Interviewer: What surface of the target does this binder cover?

Designer: The target is a monooxygenase from Roseobacteraceae, and the binder, a nanobody, covers a patch formed by two helical stretches and their neighboring loops. One stretch carries acidic side chains, while the other includes arginines. All the structures and binding effects discussed here are computed, not measured.

Interviewer: The target sequence is: MITEIVTFKVPRTMPREAVLEAFEDSAAAWRAHPKLRRKAYLFDAEAGIAGGVYSWDSIADAKAAHGEDFLARVERVFGSRPTFQYFETPLIVENARDAG

The starting nanobody is: EVQLVESGGGLVQPGRSLTLSCAASGFTVSRGVVGWYRQAPGKQRELVAAIYKEKIDYADSVKGRFTISRDNAKNSIYLQMNSLRPEDTALYYCAKLIFRNGLNLWGAEADFWGQGTQVTVSS

Backbone model:
């Protein structure tokens, strides 16, 4: 299990609603991704930083999903280059929740 | 998923008209930023028309000749192209845009686009 943390700068002039819309527009592809286990979208409007926390089986899967097309989209939509961090994930705690 | 499918391209003589259509899915065109790009041979893709709510903007080269519109019931976008010129020859793309600099429509960036429809203006 690998945790990948991706962050990138967001223009200060970009409206919050546009950032959230860009996230939602990308979500369908991630929901359909055959190798991705989980993604949490990140946004810190004060710092002007966005990104994602991804769970993968391997670093190879993570790097394949974040190739040139991904980099080009981040540059086009947000005007910045993402930073990537990779962690082995030896333990996960998942708390039970009520069935709604 | 966001999808855009263009149609209506073809070969026409200078001075004639064409209407391009774009069927959109995965988002609501009435609430989105949408537009038309074109890419002429050997050139960069350029924005020619954009619409967001009641705001519309055009490239100077097509202003007064092209009209962007949408049909909210059909979730579709149109480009009416009048007085076509040979320099309008291009592959035309429908696009979903995202604001990047406030609500500046012409500064919005394309996030998704279709495969395009070819328009050729030749005598």
């Amino acid at each position: 299990m690998i945790t990948e943390i991706v962050t990138f700068k967001v223009p200060r002039t970009m409206p919050r609603e546009a950032v959230l819309e860009a996230f939602e527009d990308s979500a369908a592809a991630w929901r359909a991704h055959p190798k991705l286990r989980r993604k949490a979208y990140l946004f810190d409007a004060e710092a002007g930083i966005a990104g994602g926390v991804y769970s993968w089986d391997s670093i190879a899967d993570a790097k394949a999903a974040h190739g040139e097309d991904f980099l080009a989209r981040v540059e086009r939509v947000f005007g910045s280059r993402p930073t990537f961090q990779y962690f082995e994930t030896p333990l996960i705690v998942e708390n039970a929740r009520d069935a709604g | 998923e966001v999808q855009l499918v263009e149609s209506g391209g073809g070969l026409v003589q200078p001075g004639r008209s064409l209407t391009l259509s774009c069927a959109a899915s995965g988002f609501t065109v009435s609430r989105g930023v949408v537009g038309w790009y074109r890419q002429a041979p050997g050139k960069q893709r350029e924005l020619v028309a954009a619409i967001y709510k009641e705001k519309i903007d055009y490239a100077d080269s097509v202003k007064g000749r092209f009209t962007i519109s949408r049909d909210n019931a059909k979730n579709s976008i149109y480009l009416q192209m009048n007085s076509l010129r040979p320099e309008d020859t291009a592959l035309y793309y429908c696009a979903k845009l995202i604001f990047r600099n406030g609500l500046n429509l012409w500064g919005a960036e394309a996030d998704f686009w279709g495969q395009g429809t070819q328009v050729t203006v030749s005598s």

Numbering runs sequentially along each chain, with no antibody scheme. How do the two meet?

Designer: Mostly through the nanobody's CDR3 loop, with framework residues Val2 and Trp113 resting against the target's Asp25 and Arg76, respectively. Each variant makes one edit to the parent sequence, meaning the best design so far, and is compared with it.

Interviewer: What happens with G102H?

Designer: It is disfavored by the calculation. In the parent sequence, Gly102 of CDR3 forms a backbone-to-backbone hydrogen bond with Thr13 in a target loop. With histidine there is no reliable pose, so the new contacts are unknown. Such a close approach of backbones may leave little room for a side chain.

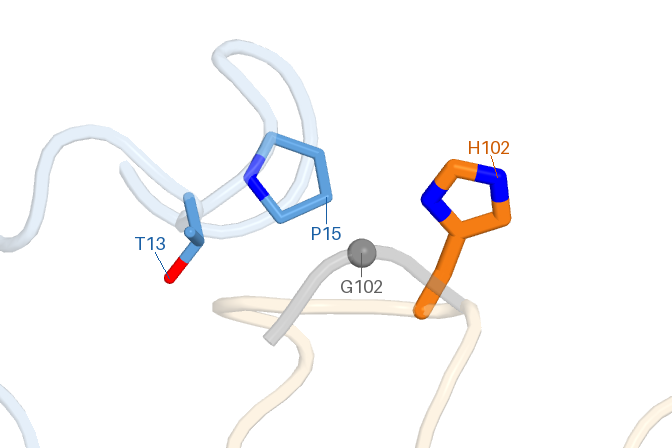
G102H is laid onto the parent's pose, with the old residue in gray, the new one in orange, and the target's Thr13 and Pro15 in blue. These views use one predicted model apiece and draw its polar contacts as dashes; the discussion ignores those that don't recur across predictions.

Interviewer: How does A110I fare?

Designer: The calculation disfavors it. Ala110, farther along CDR3, hydrogen bonds through its backbone to the target's Arg76. The isoleucine variant cannot be placed with confidence. A bulkier, branched side chain might shift the backbone that makes this bond.

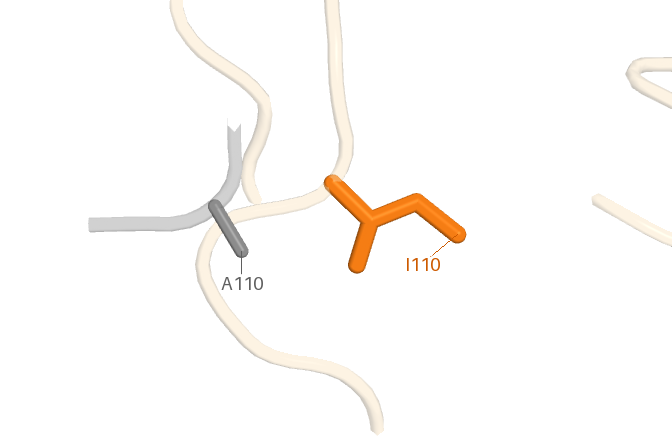
A110I is shown with no target residue near enough to be drawn.

Interviewer: And E109W?

Designer: This edit is also disfavored, so the parent sequence stays. Glu109 in CDR3 only grazes the target's Arg76, and tryptophan leaves the binding arrangement uncertain. The loss of so faint a contact does not explain the result.

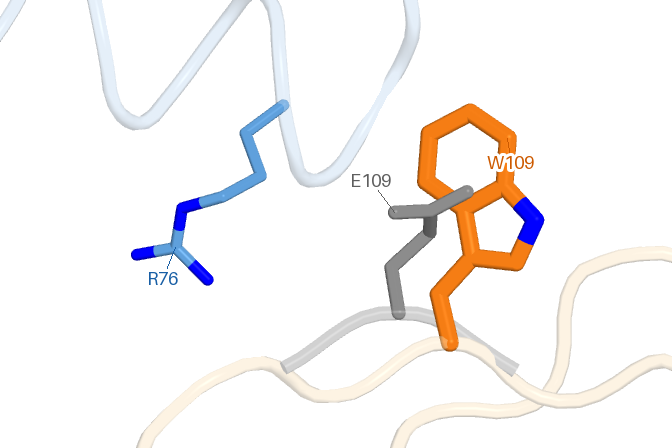
E109W appears beside the target's Arg76.

Interviewer: What about L103Y?

Designer: It is favored by the calculation and becomes the parent sequence. Leu103 in CDR3 hardly reaches the target's Pro15, whereas Tyr103 lies against that proline and hydrogen bonds to the target's Glu17. Tyrosine plausibly suits this spot because it offers both a flat aromatic face for the proline ring and a hydroxyl for the carboxylate.

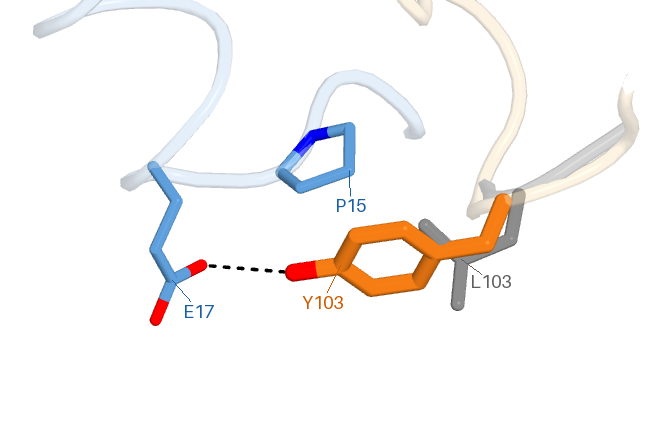
L103Y is shown with Pro15 and Glu17 of the target.

Interviewer: With Tyr103 in place, what does G102I do?

Designer: The calculation strongly disfavors it. Where glycine bonds to the backbone of the target's Thr13, isoleucine gives no trustworthy model of the complex. Glycine can adopt backbone angles that are very costly for isoleucine, so loop shape could matter here as well as space.

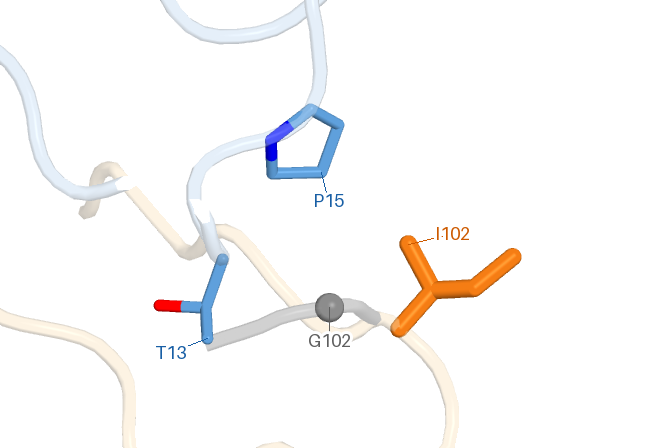
G102I is overlaid on the parent's pose near the target's Thr13 and Pro15.

Interviewer: How does I98L compare?

Designer: It is disfavored by a wide margin. Ile98 in CDR3 sits against Ala18, Glu21 and Ala22 of the target, along the acidic helix, and the leucine variant has no dependable pose. The two side chains are equal in size and similarly hydrophobic, which points to shape: isoleucine branches at the beta carbon, next to the backbone, and leucine one carbon farther out.

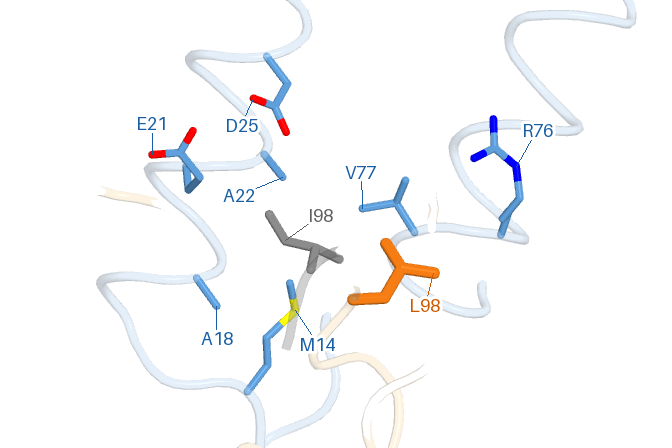
I98L is shown among target residues including Ala18, Glu21, Ala22 and Val77.

Interviewer: What is the result for K96N?

Designer: That edit is heavily disfavored. Lys96 in CDR3 forms salt bridges with the target's Glu21 and Asp25 and also leans on the latter. No convincing complex emerges with asparagine. Being shorter and neutral, it probably cannot replace a long, positively charged side chain between these acids.

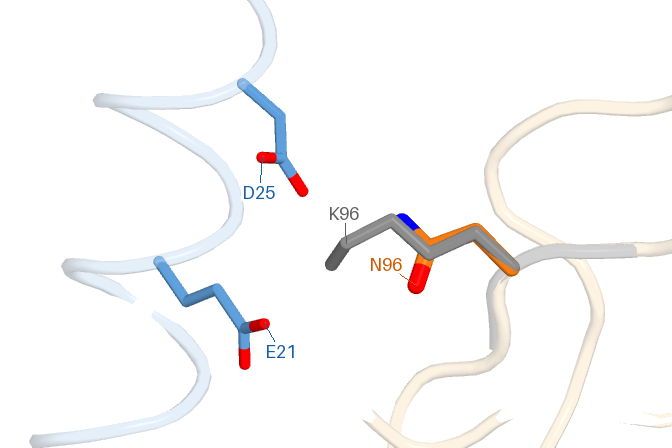
K96N is superimposed on the parent's pose, with the target's Glu21 and Asp25.

Interviewer: And R100G?

Designer: The calculation disfavors it sharply. In the parent sequence, Arg100 of CDR3 rests against the target's Pro11. Its backbone hydrogen bonds to the target's Thr13 and Met14, and its side chain to the backbone of the target's Arg76, linking loop and helix. The glycine variant cannot be positioned reliably, perhaps because it removes that link and loosens CDR3.

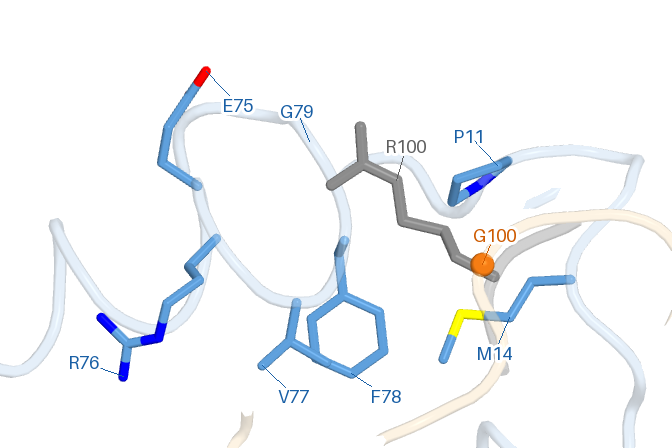
R100G is laid onto the parent's pose amid target residues including Pro11, Met14 and Arg76.

Interviewer: What does R100L give?

Designer: Another strongly disfavored variant, again without a credible pose. Leucine offers hydrocarbon that could in principle meet the target's Pro11, but its side chain cannot hydrogen bond to the backbone of the target's Arg76. Hydrophobic bulk alone appears insufficient here.

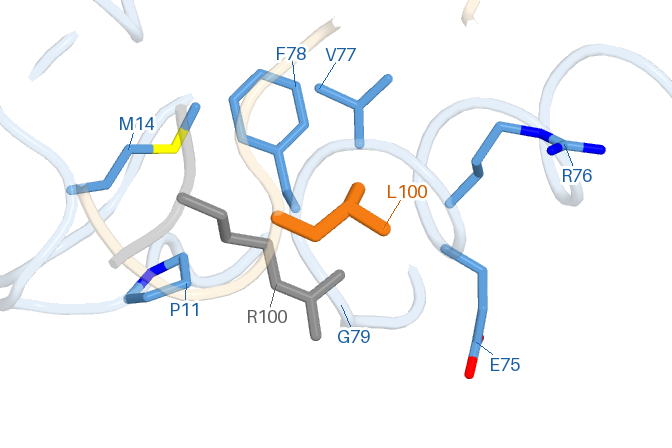
R100L is shown near the target's Pro11, Met14 and the stretch from Glu75 to Gly79.

Interviewer: How about I98Y?

Designer: Tyrosine is greatly disfavored there. Isoleucine's fit against the target's Ala18, Glu21 and Ala22 gives way to an uncertain placement of the binder. Taken with the leucine result, this suggests that the site accepts bulk poorly when it lies farther from the binder's backbone.

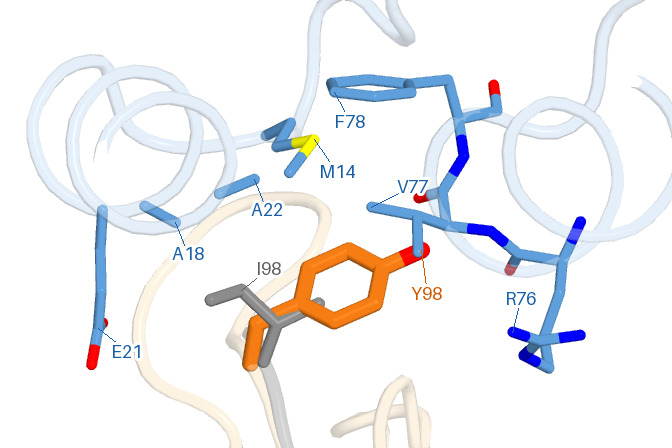
I98Y is overlaid on the parent's pose beside target residues including Ala18, Glu21 and Ala22.

Interviewer: Where does R100K come out?

Designer: It is disfavored by the calculation, though less severely than glycine or leucine. Lys100 keeps the hydrogen bonds to the target's Thr13 and the backbone of Arg76, and it both touches the target's Val77 and bonds to its backbone. However, the contacts with the target's Pro11 and Met14 disappear. Elsewhere, the binder's Ile98, Ala110 and Asp111 lose contacts with the target's Glu21, Arg76 and Val77, respectively. Positive charge seems to be only part of the requirement, and arginine's longer reach and flat guanidinium group may seat the whole loop better.

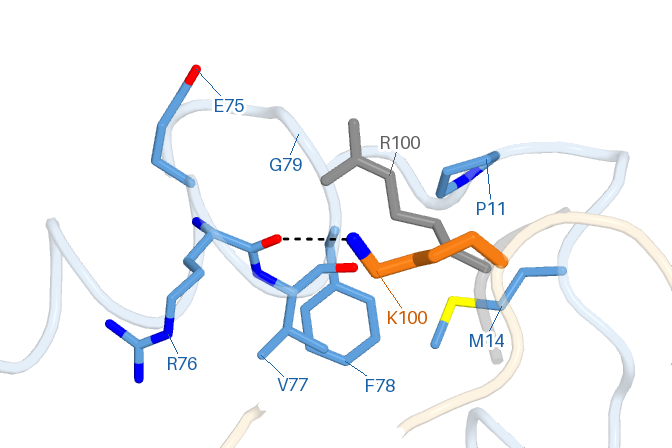
R100K appears with target residues including Pro11, Met14, Arg76 and Val77.

Interviewer: What happens with I98V?

Designer: The calculation favors it, and Val98 joins Tyr103 in the parent sequence. Instead of isoleucine's contacts with the target's Ala18, Glu21 and Ala22, valine meets the target's Val77, while the binder's Lys96 gains close contact with the target's Glu21. Valine keeps the beta branch that leucine and tyrosine lack, and being a carbon smaller than isoleucine may let its neighbors settle closer.

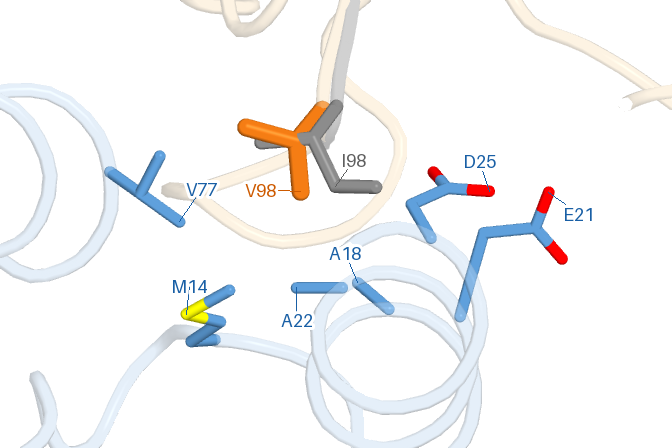
I98V is shown with target residues including Ala18, Glu21, Ala22 and Val77.

Interviewer: On that parent sequence, how does G102M do?

Designer: It is strongly disfavored. The complex is too uncertain to say whether glycine's backbone bond to the target's Thr13 survives. Methionine is flexible and unbranched, so the difficulty at this position seems to extend beyond rings and branches.

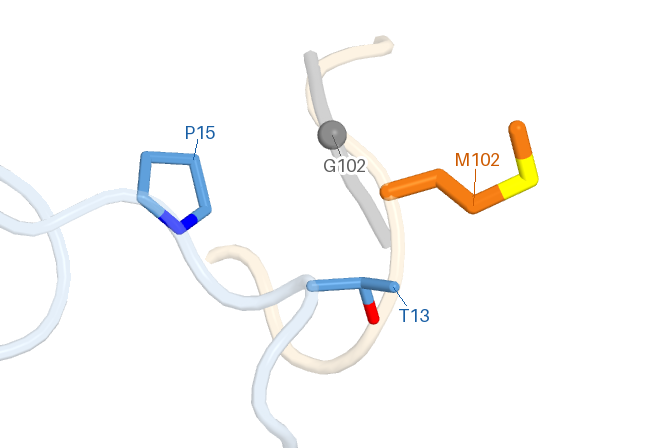
G102M is shown next to the target's Thr13 and Pro15.

Interviewer: And N101L?

Designer: The calculation disfavors this one heavily. Asn101 in CDR3 only brushes the target's Thr13, and leucine yields no reliable arrangement, so the contacts offer little explanation. Asparagine often supports tight turns, and it might do so here between the binder's Arg100 and Gly102.

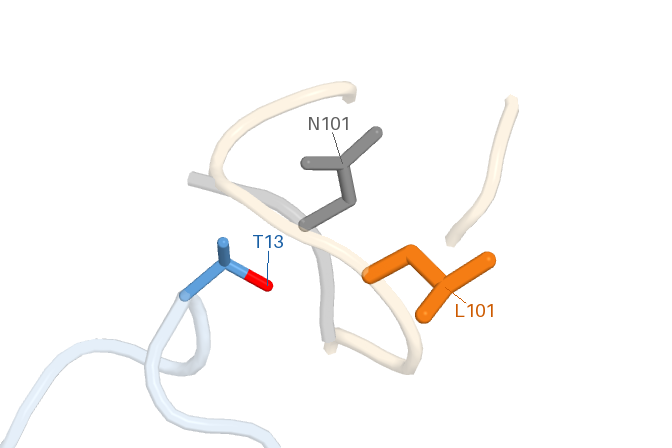
N101L appears beside Thr13 of the target.

Interviewer: What about G102L?

Designer: It too is disfavored by a large margin. Like histidine, isoleucine and methionine, leucine gives no dependable pose where glycine bonds to the target's Thr13. All are consistent with a need for glycine's small size or backbone freedom, although small replacements such as alanine are untested.

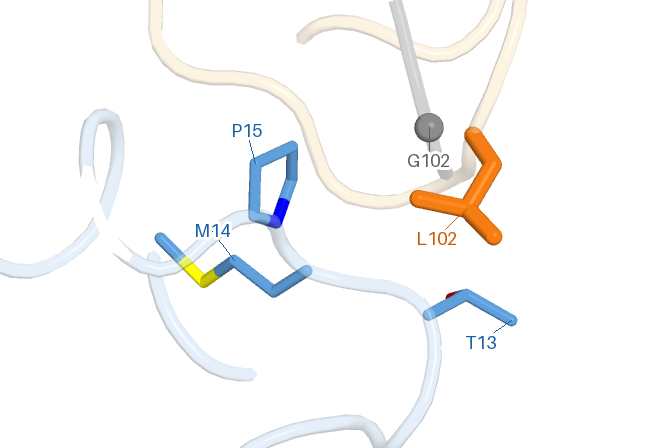
G102L is superimposed on the parent's pose, with the target's Thr13, Met14 and Pro15.

Interviewer: How does E109V fare?

Designer: This variant is favored by the calculation, so Val109 is carried forward. Glu109 skims the target's Arg76, and valine makes only glancing contact with Arg76 and Val77. The binder's Val98 also loses its contact with the target's Val77. These changes do not account for the gain. One possibility is that a compact, beta-branched residue steadies this part of CDR3 in a way that glutamate and tryptophan do not.

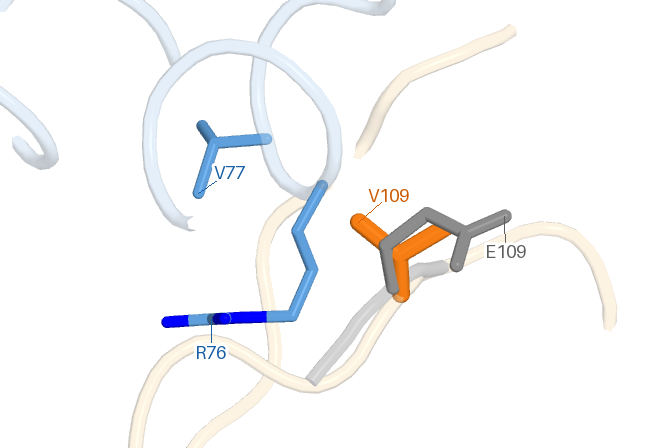
E109V is shown with the target's Arg76 and Val77.

Interviewer: What does V109Y do?

Designer: The calculation disfavors it, and valine stays. Tyr109 just reaches the target's Arg76 and gives up valine's faint contact with Val77. Meanwhile, the binder's Val98 trades contact with the target's Ala18 for contact with Val77. Together with the tryptophan result, this suggests that a large aromatic ring finds little to engage here.

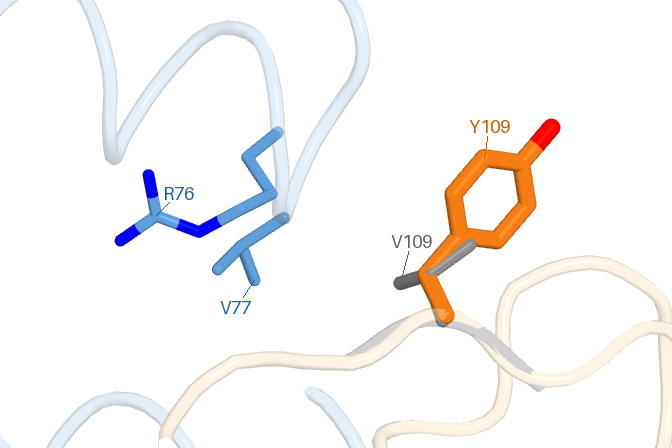
V109Y appears near Arg76 and Val77 of the target.

Interviewer: Which design is best overall?

Designer: The one carrying I98V+L103Y+E109V. The calculation favors it greatly over the start, and its predicted interface is moderately confident. Its sequence is: EVQLVESGGGLVQPGRSLTLSCAASGFTVSRGVVGWYRQAPGKQRELVAAIYKEKIDYADSVKGRFTISRDNAKNSIYLQMNSLRPEDTALYYCAKLVFRNGYNLWGAVADFWGQGTQVTVSS

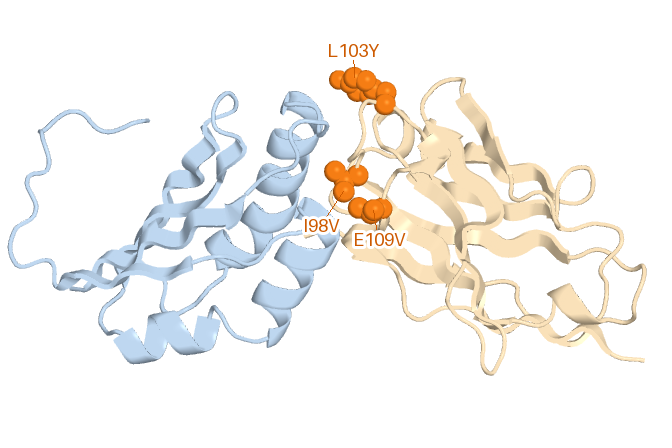
The whole final complex shows the target in pale blue and the binder in pale orange, with the side chains of I98V+L103Y+E109V as orange spheres.

Interviewer: So what does this target want from a binder?

Designer: The predictions favor a CDR3 that matches the charges on both helices. The binder's Lys96 pairs with the target's Glu21 and Asp25, and the binder's Asp111 with the target's Arg73 and Arg76, despite lying near the like-charged Asp25. Around them, the binder's Val2 and Phe112 cover the target's Asp25, while the binder's Trp113 and Ala110 backbone engage the target's Arg76. Of these binder positions, only 96 and 110 are probed by edits.

Along the target's loop, the predictions favor arginine at binder position 100 to bridge across to the helix, asparagine at 101, and glycine at 102 for the close backbone approach. Tyrosine at 103 joins the binder's Phe99 against the target's Pro15 and bonds to the target's Glu17. At binder positions 98 and 109, compact, beta-branched valine is preferred.

For predicted binding, the things to avoid are a short neutral residue at 96, replacing Arg100 even with lysine, leucine at 101, and added bulk at 102 or 110. Leucine or tyrosine at 98 and large aromatic rings at 109 are likewise disfavored.